Researcher: The target is the RibT protein from Weissella: MLVAVTENQPKIAMGLMSYIDDFATYADVQREIQWYHANQHRQLLLWKDPMTRHMTAVIGIEEMGQCVLVRLIAFGSEIVPYEQQLVGGEIYGALQNYYPKAFIMGTIRTQDILRDWETYQIKNLN

The starting antibody Fv, numbered sequentially along each chain, is: VH: QITLKESGPTLVKPTQTLTLTCTVSGFSLTRNKIHWIRQPPGKALEWLGVIYPEGTTKYNAAFMSRLTITKDNSKNQVVLTMNNMDPVDTATYYCARPMDYSFNLAYWGQGTLVTVSS VL: DIQMTQSPSSLSASVGDRVTITCKASQDIYDYLAWYQQKPGKAPKLLIYDSTTRYTGVPDRFSGSGYGTDFTFTISSLQPEDIATYFCQQAWGESLTFGQGTKLEIK

This is the structural model for those sequences.
Amino acid sequence: MLVAVTENQPKIAMGLMSYIDDFATYADVQREIQWYHANQHRQLLLWKDPMTRHMTAVIGIEEMGQCVLVRLIAFGSEIVPYEQQLVGGEIYGALQNYYPKAFIMGTIRTQDILRDWETYQIKNLN
Amino acid sequence: QITLKESGPTLVKPTQTLTLTCTVSGFSLTRNKIHWIRQPPGKALEWLGVIYPEGTTKYNAAFMSRLTITKDNSKNQVVLTMNNMDPVDTATYYCARPMDYSFNLAYWGQGTLVTVSS
Amino acid sequence: DIQMTQSPSSLSASVGDRVTITCKASQDIYDYLAWYQQKPGKAPKLLIYDSTTRYTGVPDRFSGSGYGTDFTFTISSLQPEDIATYFCQQAWGESLTFGQGTKLEIK
């Protein structure tokens, strides 16, 4: 289940983003969060795991007309690498439900991951 | 159980190159950063640098000209190399890892004292 | 780099006393400050992070406060095992920087 990150409670998102190599410090993470909050077409979304109810992933998106661009993906330590495909498929399905009229796409850095999630979702989750 | 352990020479001559190895257990270097920090006797801790899961590095500007951090994920080892050692580089050297979901350093090795003298 | 100025440099107190240590950052670090305990010959031990949050297993007598540039670490009732050096660390900026430490002794 996808849950929006609000300005009042960024700490969960910051913790998940600490697993991203691009962010070396809290200053980097806070700058990124501010960038998302500065534009109404950008959101940070948390994945609430249906089994554990913990926030286990963060997804950064930007709405771009008929597309939703996935810019950022981070998994917490509770999601081991071999589970990321299953969780990714669930996230992909949830994004489709949130944006039923939009085309979900990735950046150069996220597109291959999203393709794998879409493939897994079609094959295993319907 | 998460552990880190520094190993290497305890005595180095001036101008020589120091090589220290941090051996880790209980977590993967493919998911976690490793920092190097030193403490001269009786003085404050000094951050040296960090190696990221993908293998990129960042160094403290004061040391970057003579400092290299590398790793071997399959051996669970992170290696610090510091060129042109001087007696002022005498310190206890630590490797450390952030706590989960944080940049704060919760897991430290026991440290190894390196003395630089003739 | 962000300089961390810690005071006092040393402190002597009795068992049961309230002990207060302060740390000043040279610029705004919001609440991204950690406190460590270091006993002689041992590695630092994380006590407090994000200014006020106790790390797992840290006794309730240890607490922290502050935001921005001025931070305080408190031991509410000093115990014999609390003999150590305590120092702050900013976790906000590009390079990690540490306070010089406060050596705590029991009278």
């Amino acid at each position: 289940m996808l849950v929006a990150v609000t300005e009042n409670q960024p700490k969960i998102a910051m913790g998940l983003m600490s697993y991203i190599d691009d962010f070396a410090t809290y200053a980097d993470v806070q700058r990124e969060i501010q960038w998302y909050h500065a534009n109404q077409h950008r959101q940070l979304l948390l994945w609430k795991d249906p089994m554990t109810r913990h926030m286990t992933a963060v997804i950064g998106i930007e709405e771009m007309g008929q597309c939703v661009l996935v810019r950022l993906i981070a998994f917490g330590s509770e999601i081991v690498p071999y589970e990321q495909q299953l969780v990714g498929g669930e996230i992909y399905g949830a994004l489709q439900n949130y944006y039923p009229k939009a085309f979900i796409m990735g950046t150069i850095r996220t597109q291959d991951i999203l393709r794998d999630w879409e493939t897994y979702q079609i094959k295993n989750l319907n | 159980q998460i552990t880190l352990k520094e190993s290497g020479p305890t005595l180095v001559k001036p101008t020589q190159t120091l090589t220290l190895t941090c051996t880790v257990s209980g977590f993967s270097l493919t998911r976690n950063k490793i920092h190097w920090i030193r403490q001269p006797p009786g003085k404050a801790l000094e951050w040296l640098g960090v190696i990221y899961p993908e293998g990129t590095t960042k160094y403290n500007a004061a040391f970057m000209s003579r400092l290299t951090i590398t790793k071997d994920n399959s051996k669970n080892q992170v290696v610090l190399t510091m060129n042109n050692m001087d007696p002022v580089d005498t310190a206890t050297y630590y490797c450390a890892r952030p706590m989960d979901y944080s940049f704060n350093l919760a897991y430290w090795g026991q440290g190894t004292l390196v003395t630089v003298s003739s | 780099d962000i300089q961390m100025t810690q005071s006092p440099s040393s402190l002597s107190a009795s068992v049961g006393d309230r002990v207060t240590i302060t740390c000043k950052a040279s610029q705004d670090i919001y609440d991204y400050l950690a406190w460590y305990q270091q006993k002689p010959g041992k590695a630092p031990k994380l006590l407090i992070y994000d200014s006020t949050t106790r790390y797992t297993g840290v006794p309730d007598r240890f607490s922290g406060s502050g935001y921005g540039t001025d931070f305080t670490f408190t031991i509410s009732s000093l115990q014999p095992e609390d003999i150590a050096t305590y120092f702050c660390q900013q976790a906000w900026g590009e390079s990690l920087t540490f306070g010089q430490g406060t050596k705590l002794e029991i009278k």

Modeller: Nothing here is measured; all structures and effects on binding are a model's predictions.

Researcher: What does heavy-chain P53N do? This CDR-H2 proline rests against target D21.

Modeller: It comes out ahead in the prediction and becomes the parent. The asparagine hydrogen-bonds to the backbone of target Y19, and its own backbone bonds to D21. Proline has no amide hydrogen to donate, so supplying one near that carboxylate may be what helps in this setting.

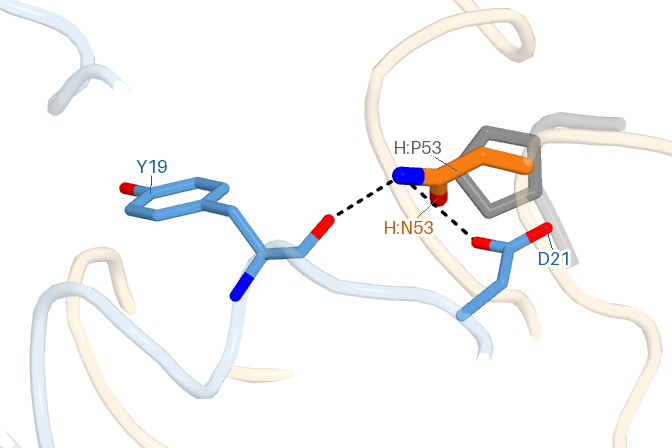
Heavy-chain P53N beside target Y19 and D21, with the old side chain gray, the new one orange and target residues blue. Only one of the repeated predictions is pictured each time, with dashes for its possible hydrogen bonds; some don't hold up in repeat predictions, and the text doesn't count them.

Researcher: Light-chain A91, in CDR-L3, touches target Y26. How does A91T fare?

Modeller: It is predicted to be very damaging, and no reliable pose emerges. Threonine branches right next to the backbone and carries a hydroxyl, and either feature might sit poorly against the aromatic ring.

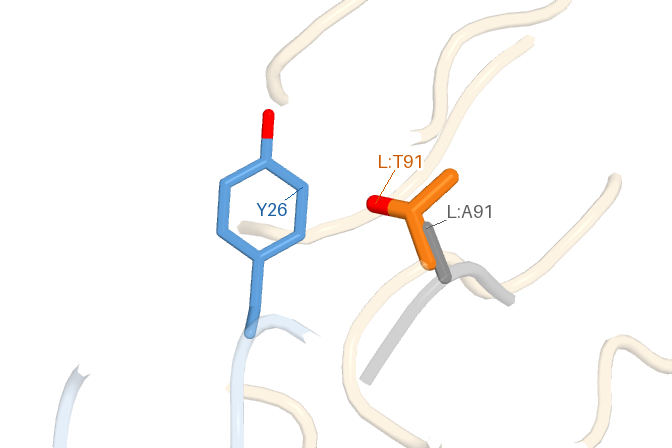
Light-chain A91T laid onto the parent's pose, next to target Y26.

Researcher: What about heavy-chain N53I, replacing the asparagine that bonds to target Y19 and D21?

Modeller: The prediction is about level, so asparagine stays. Isoleucine loses the bond to Y19 but keeps the backbone bond to D21. That suggests the earlier gain owes more to the backbone than to the asparagine side chain.

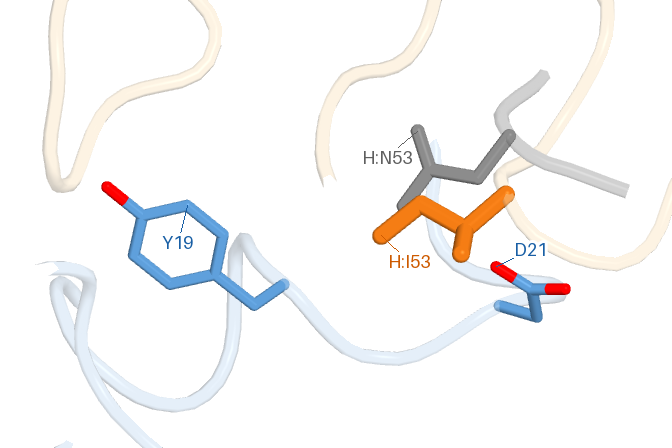
Heavy-chain N53I with target Y19 and D21.

Researcher: Light-chain E94 in CDR-L3 only grazes target T25. What happens with E94D?

Modeller: It is predicted to be tolerated, with no gain to carry forward. The aspartate lies near target D28, a like charge, yet shortening this acidic side chain seems to matter little.

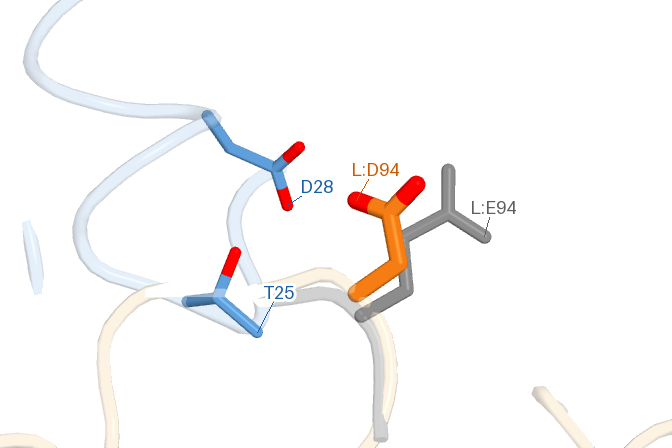
Light-chain E94D with target T25 and D28.

Researcher: In CDR-H3, heavy-chain S102 hydrogen-bonds to target Y26 and, through its backbone, to S18. And S102M?

Modeller: That variant falls far behind in the prediction and cannot be placed with confidence. Methionine lacks the hydroxyl and is much longer, so it probably gives up the bond to Y26 while crowding a tight spot.

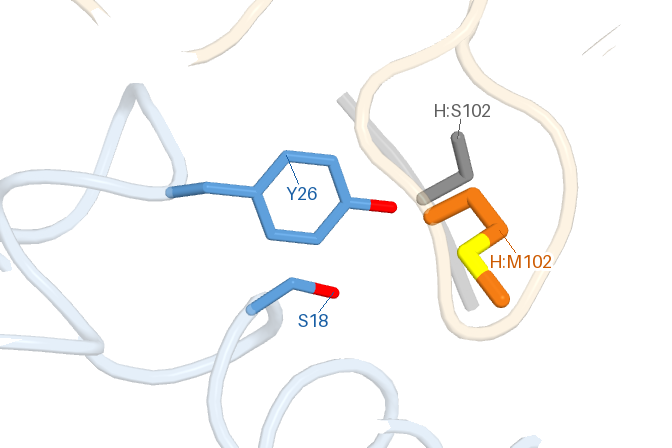
Heavy-chain S102M with target S18 and Y26.

Researcher: Heavy-chain N53I/S102D changes both the asparagine at target Y19 and D21 and the serine at target S18 and Y26. What is the result?

Modeller: The pair is predicted to be severely damaging, with no trustworthy pose. Since N53I alone is neutral, suspicion falls on S102D. Burying a carboxylate where a small neutral hydroxyl fits would plausibly be costly.

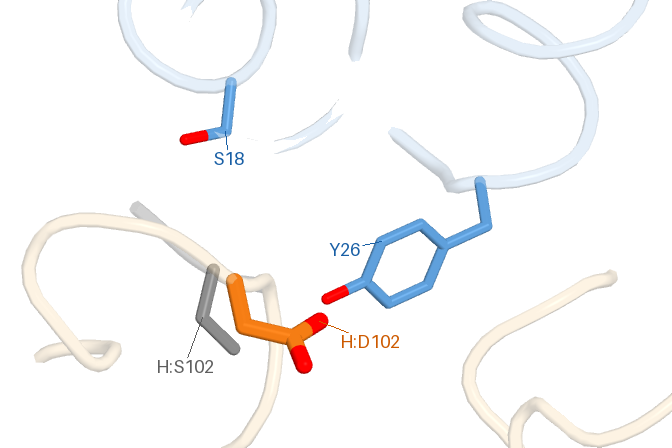
Heavy-chain S102D laid onto the parent's pose, with target S18 and Y26.

Researcher: Heavy-chain Y101 in CDR-H3 lies against target G15, L16, Y19 and G76, and hydrogen-bonds with Y19, S77 and E78. How does Y101I compare?

Modeller: It comes out far behind the parent in the prediction, and its placement is uncertain. Isoleucine presumably cannot replace a flat ring that covers the target's helix while reaching the neighbouring loop with a hydroxyl.

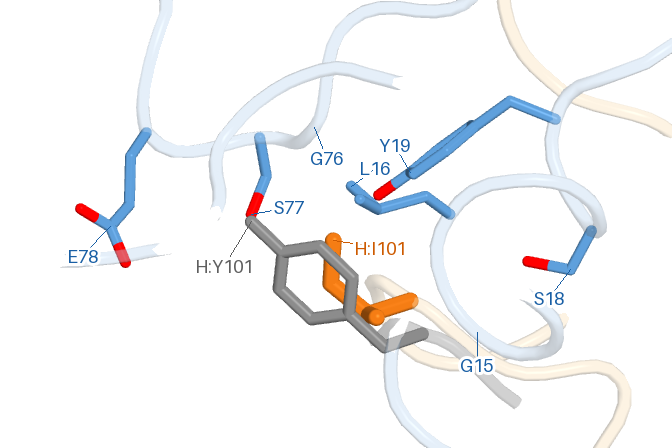
Heavy-chain Y101I among target G15, L16, Y19, G76, S77 and E78.

Researcher: What of heavy-chain K33T? This CDR-H1 lysine donates a hydrogen bond to the backbone of target S18.

Modeller: Heavy damage is predicted, with no dependable pose to inspect. Lysine's long side chain can deliver an amino group to backbone carbonyls, and threonine is probably too short to span that distance.

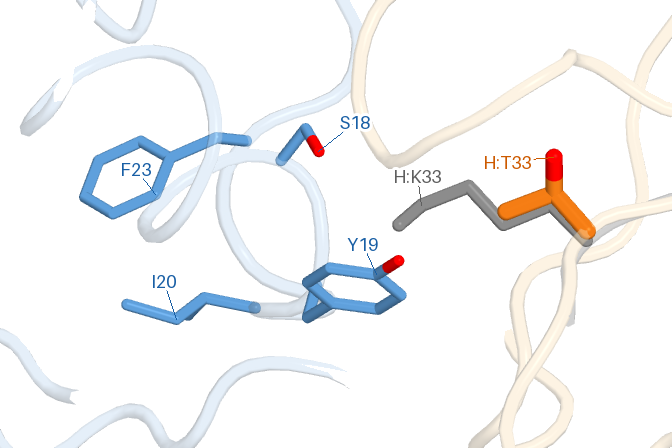
Heavy-chain K33T laid onto the parent's pose, near target S18, Y19, I20 and F23.

Researcher: Back at heavy-chain Y101, which stretches from the target helix around Y19 to the loop around S77, what does Y101T do?

Modeller: It comes out behind in the prediction, so tyrosine stays. Threonine still touches target G15 and Y19 and keeps the backbone bond to Y19, but loses L16 and the loop. Heavy-chain D100 gives up its bond to target Y19 and leans on S77, while light-chain Y32 settles against target K11. The missing ring likely explains both losses at this position, though the contacts do not show why isoleucine suffers more.

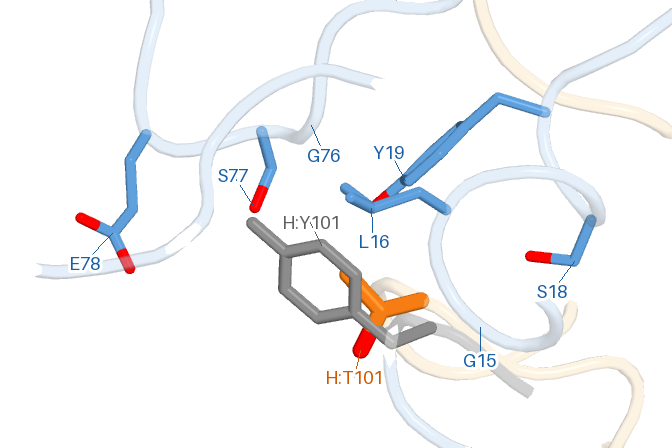
Heavy-chain Y101T among target G15, L16, Y19, G76, S77 and E78.

Researcher: Consider heavy-chain K58M/light-chain D31Y. The CDR-H2 lysine just brushes target A24, and the CDR-L1 aspartate forms a salt bridge with target K11.

Modeller: Together they are predicted to be highly damaging, and the pose is unresolved. Losing the charge pair with K11 is a reasonable suspect, but neither substitution appears alone, so the blame cannot be assigned.

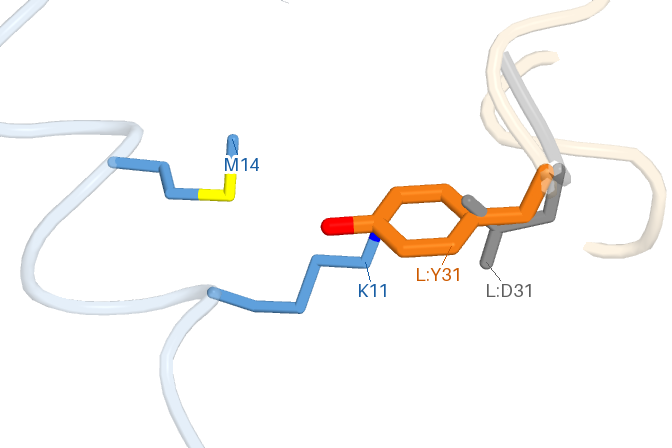
Light-chain D31Y laid onto the parent's pose, with target K11 and M14.

Researcher: Heavy-chain D100 in CDR-H3 hydrogen-bonds to target Y19. Where does D100H land?

Modeller: Far behind in the prediction, without a convincing pose. A carboxylate is a good acceptor for a tyrosine hydroxyl, and the bulkier, mostly neutral histidine may fail to reproduce that geometry.

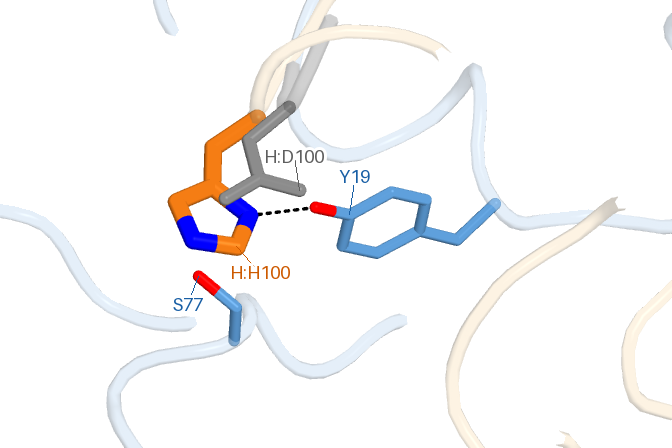
Heavy-chain D100H with target Y19 and S77.

Researcher: How about heavy-chain Y52A/light-chain A91L? The CDR-H2 tyrosine sits against target D21 and A24, and the alanine against target Y26.

Modeller: This variant comes out far ahead in the prediction, and both substitutions enter the parent. Heavy-chain A52 still touches D21, and light-chain L91 lies against Y26. Heavy-chain T56 now meets target D21, while heavy-chain K58 contacts target A24 and forms a salt bridge with D28.

Removing the ring may let CDR-H2 settle closer, and leucine may give Y26 a better hydrophobic partner, but their shares cannot be separated. Leucine's fit also suggests that size alone is not the trouble with light-chain A91T.

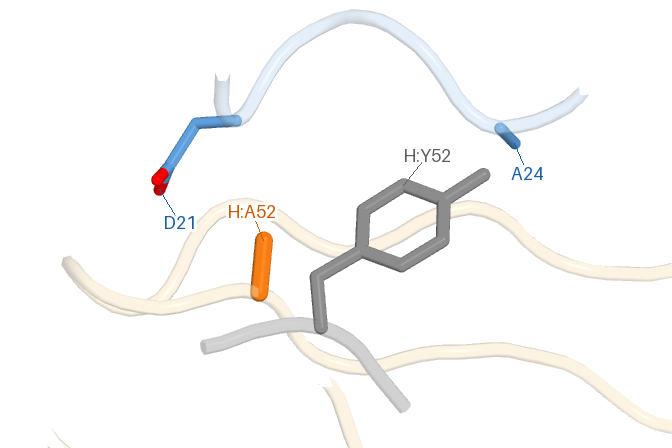
Heavy-chain Y52A with target D21 and A24.

Researcher: Heavy-chain T56 in CDR-H2 now touches target D21 and hydrogen-bonds to it. What does T56R bring?

Modeller: It is predicted to be tolerated but no better, so threonine remains. Arginine instead lies against target D22, bonds to its backbone and pairs with D28. The new interactions seem to offset those lost at D21.

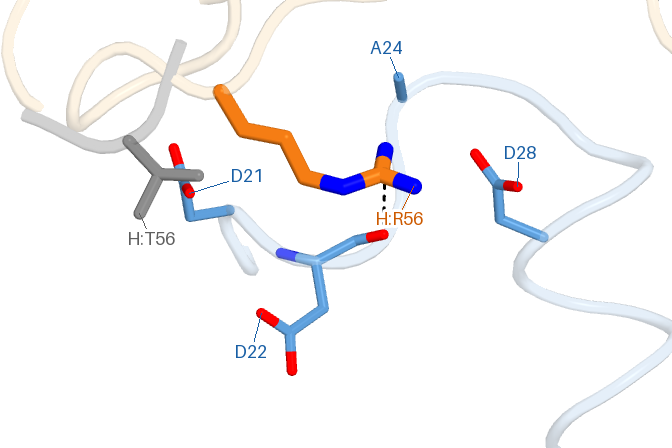
Heavy-chain T56R with target D21, D22, A24 and D28.

Researcher: Heavy-chain F103 in CDR-H3 nestles among target S18, F23, A24, T25, Y26 and V29. What follows from F103L?

Modeller: It draws roughly even in the prediction, leaving the parent unchanged. Leucine loses F23 and V29 but keeps the others and makes a backbone bond to Y26, while heavy-chain K58 slips off target A24. A smaller hydrophobic side chain apparently fills enough of this hollow.

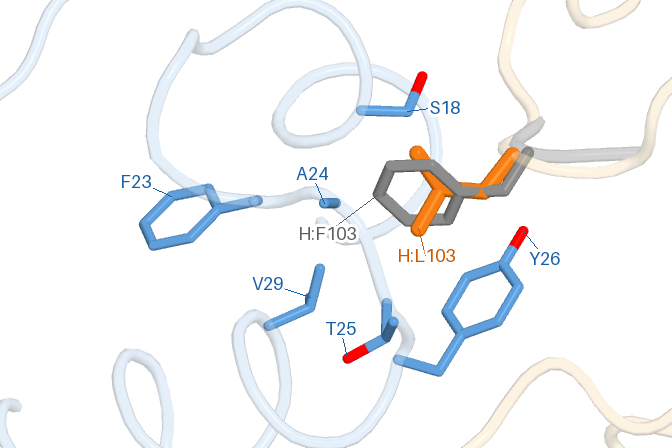
Heavy-chain F103L among target S18, F23, A24, T25, Y26 and V29.

Researcher: And heavy-chain N53P? The asparagine still bonds to the backbone of target Y19 and, through its own backbone, to D21.

Modeller: Restoring proline is predicted to be advantageous, and this becomes the parent. Proline makes only glancing contact with D21, and heavy-chain K58 loses its packing against target A24, so the contacts do not explain the gain. Perhaps proline's rigidity suits the loop once its neighbour at 52 is alanine. The preference here reverses as the surrounding design changes.

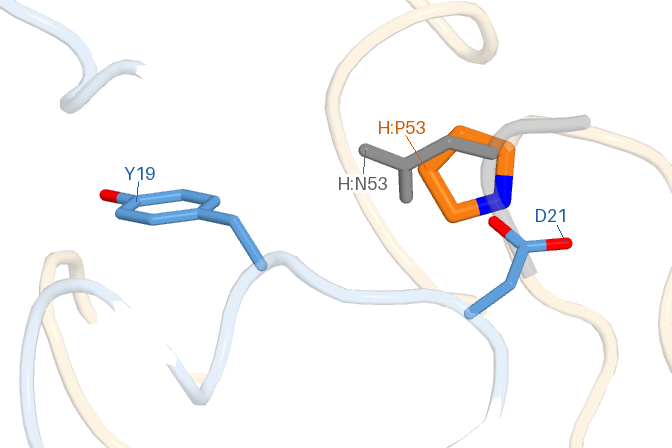
Heavy-chain N53P with target Y19 and D21.

Researcher: Light-chain W92 in CDR-L3 covers target Y26, A27 and Q30, with backbone bonds to T25 and A27. How does W92L do?

Modeller: The prediction shows little change, and tryptophan is kept. Leucine loses Q30 but preserves the other packing and both backbone bonds. Heavy-chain K58 regains target A24, while backbone bonds disappear from heavy-chain G55 and T56 to target D21, and from heavy-chain F103 to target Y26. The main chain at 92 may matter more than the large ring.

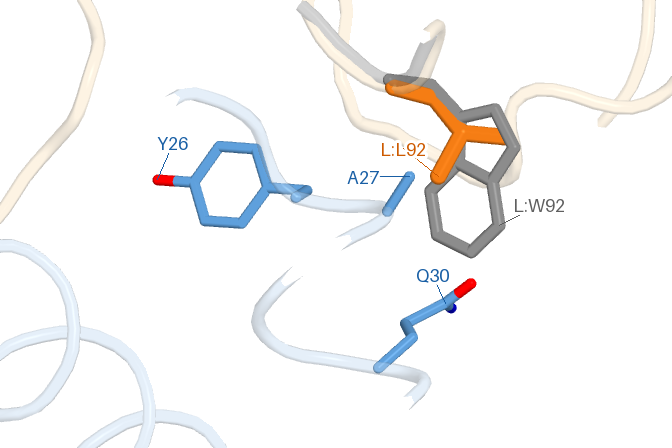
Light-chain W92L with target Y26, A27 and Q30.

Researcher: Heavy-chain G55 in CDR-H2 bonds to target D21 through its backbone. What about G55R?

Modeller: It is predicted to be tolerated, without benefit, and is not adopted. The backbone bond persists and arginine adds no contact, probably because its side chain points toward solvent.

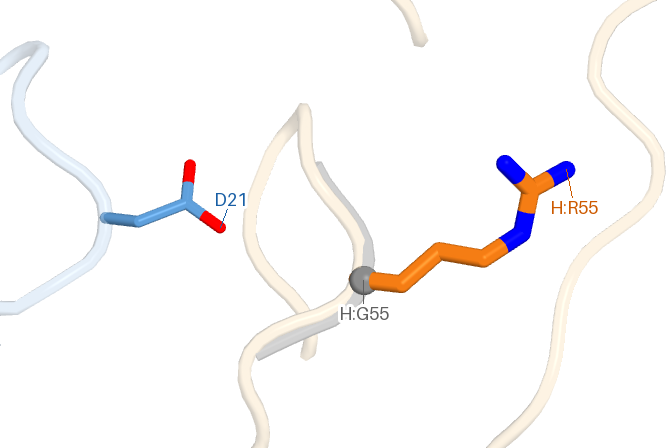
Heavy-chain G55R with target D21.

Researcher: Which design is best overall?

Modeller: The one carrying heavy-chain Y52A/light-chain A91L, with heavy-chain 53 back at proline. It comes out far ahead of the start in the prediction, with a confidently modelled interface. Its sequence is: VH: QITLKESGPTLVKPTQTLTLTCTVSGFSLTRNKIHWIRQPPGKALEWLGVIAPEGTTKYNAAFMSRLTITKDNSKNQVVLTMNNMDPVDTATYYCARPMDYSFNLAYWGQGTLVTVSS VL: DIQMTQSPSSLSASVGDRVTITCKASQDIYDYLAWYQQKPGKAPKLLIYDSTTRYTGVPDRFSGSGYGTDFTFTISSLQPEDIATYFCQQLWGESLTFGQGTKLEIK

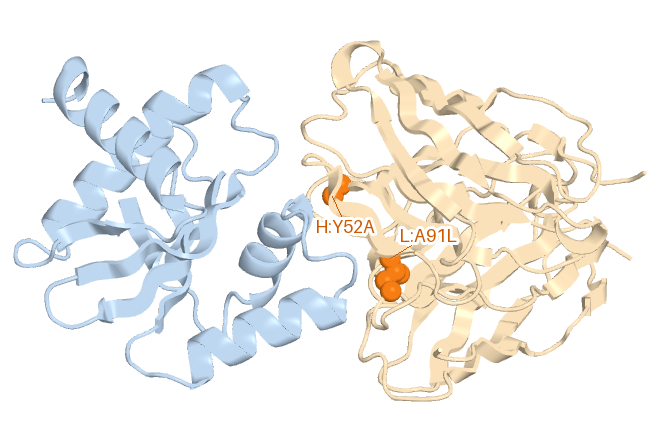
The whole final complex, with the target pale blue, the binder pale orange, and heavy-chain Y52A and light-chain A91L as orange spheres.

Researcher: What does this target want from a binder?

Modeller: The predictions favor a closely fitted CDR-H3 against target S18, Y19 and Y26. On the heavy chain, that means aspartate at 100 to accept a hydrogen bond, tyrosine at 101 to span helix and loop, a small neutral serine at 102, and a hydrophobic residue at 103, either phenylalanine or leucine. Heavy-chain K33 supplies a long donor that reaches the target's backbone.

Around that core, they favor a small residue at heavy-chain 52 together with leucine at light-chain 91. In that arrangement the CDR-H2 backbone bonds to target D21, and heavy-chain K58 pairs with target D28. Light-chain D31 opposite target K11 looks worth keeping, although its role is not isolated. Heavy-chain 55 and 56 and light-chain 92 and 94 allow some latitude, while the choice at heavy-chain 53 depends on context.

The predictions argue against bulk or charge at heavy-chain 102, removing the ring at 101, histidine at 100, shortening the lysine at 33, and threonine at light-chain 91. Adding arginine near the target's acidic loop brings no predicted gain by itself.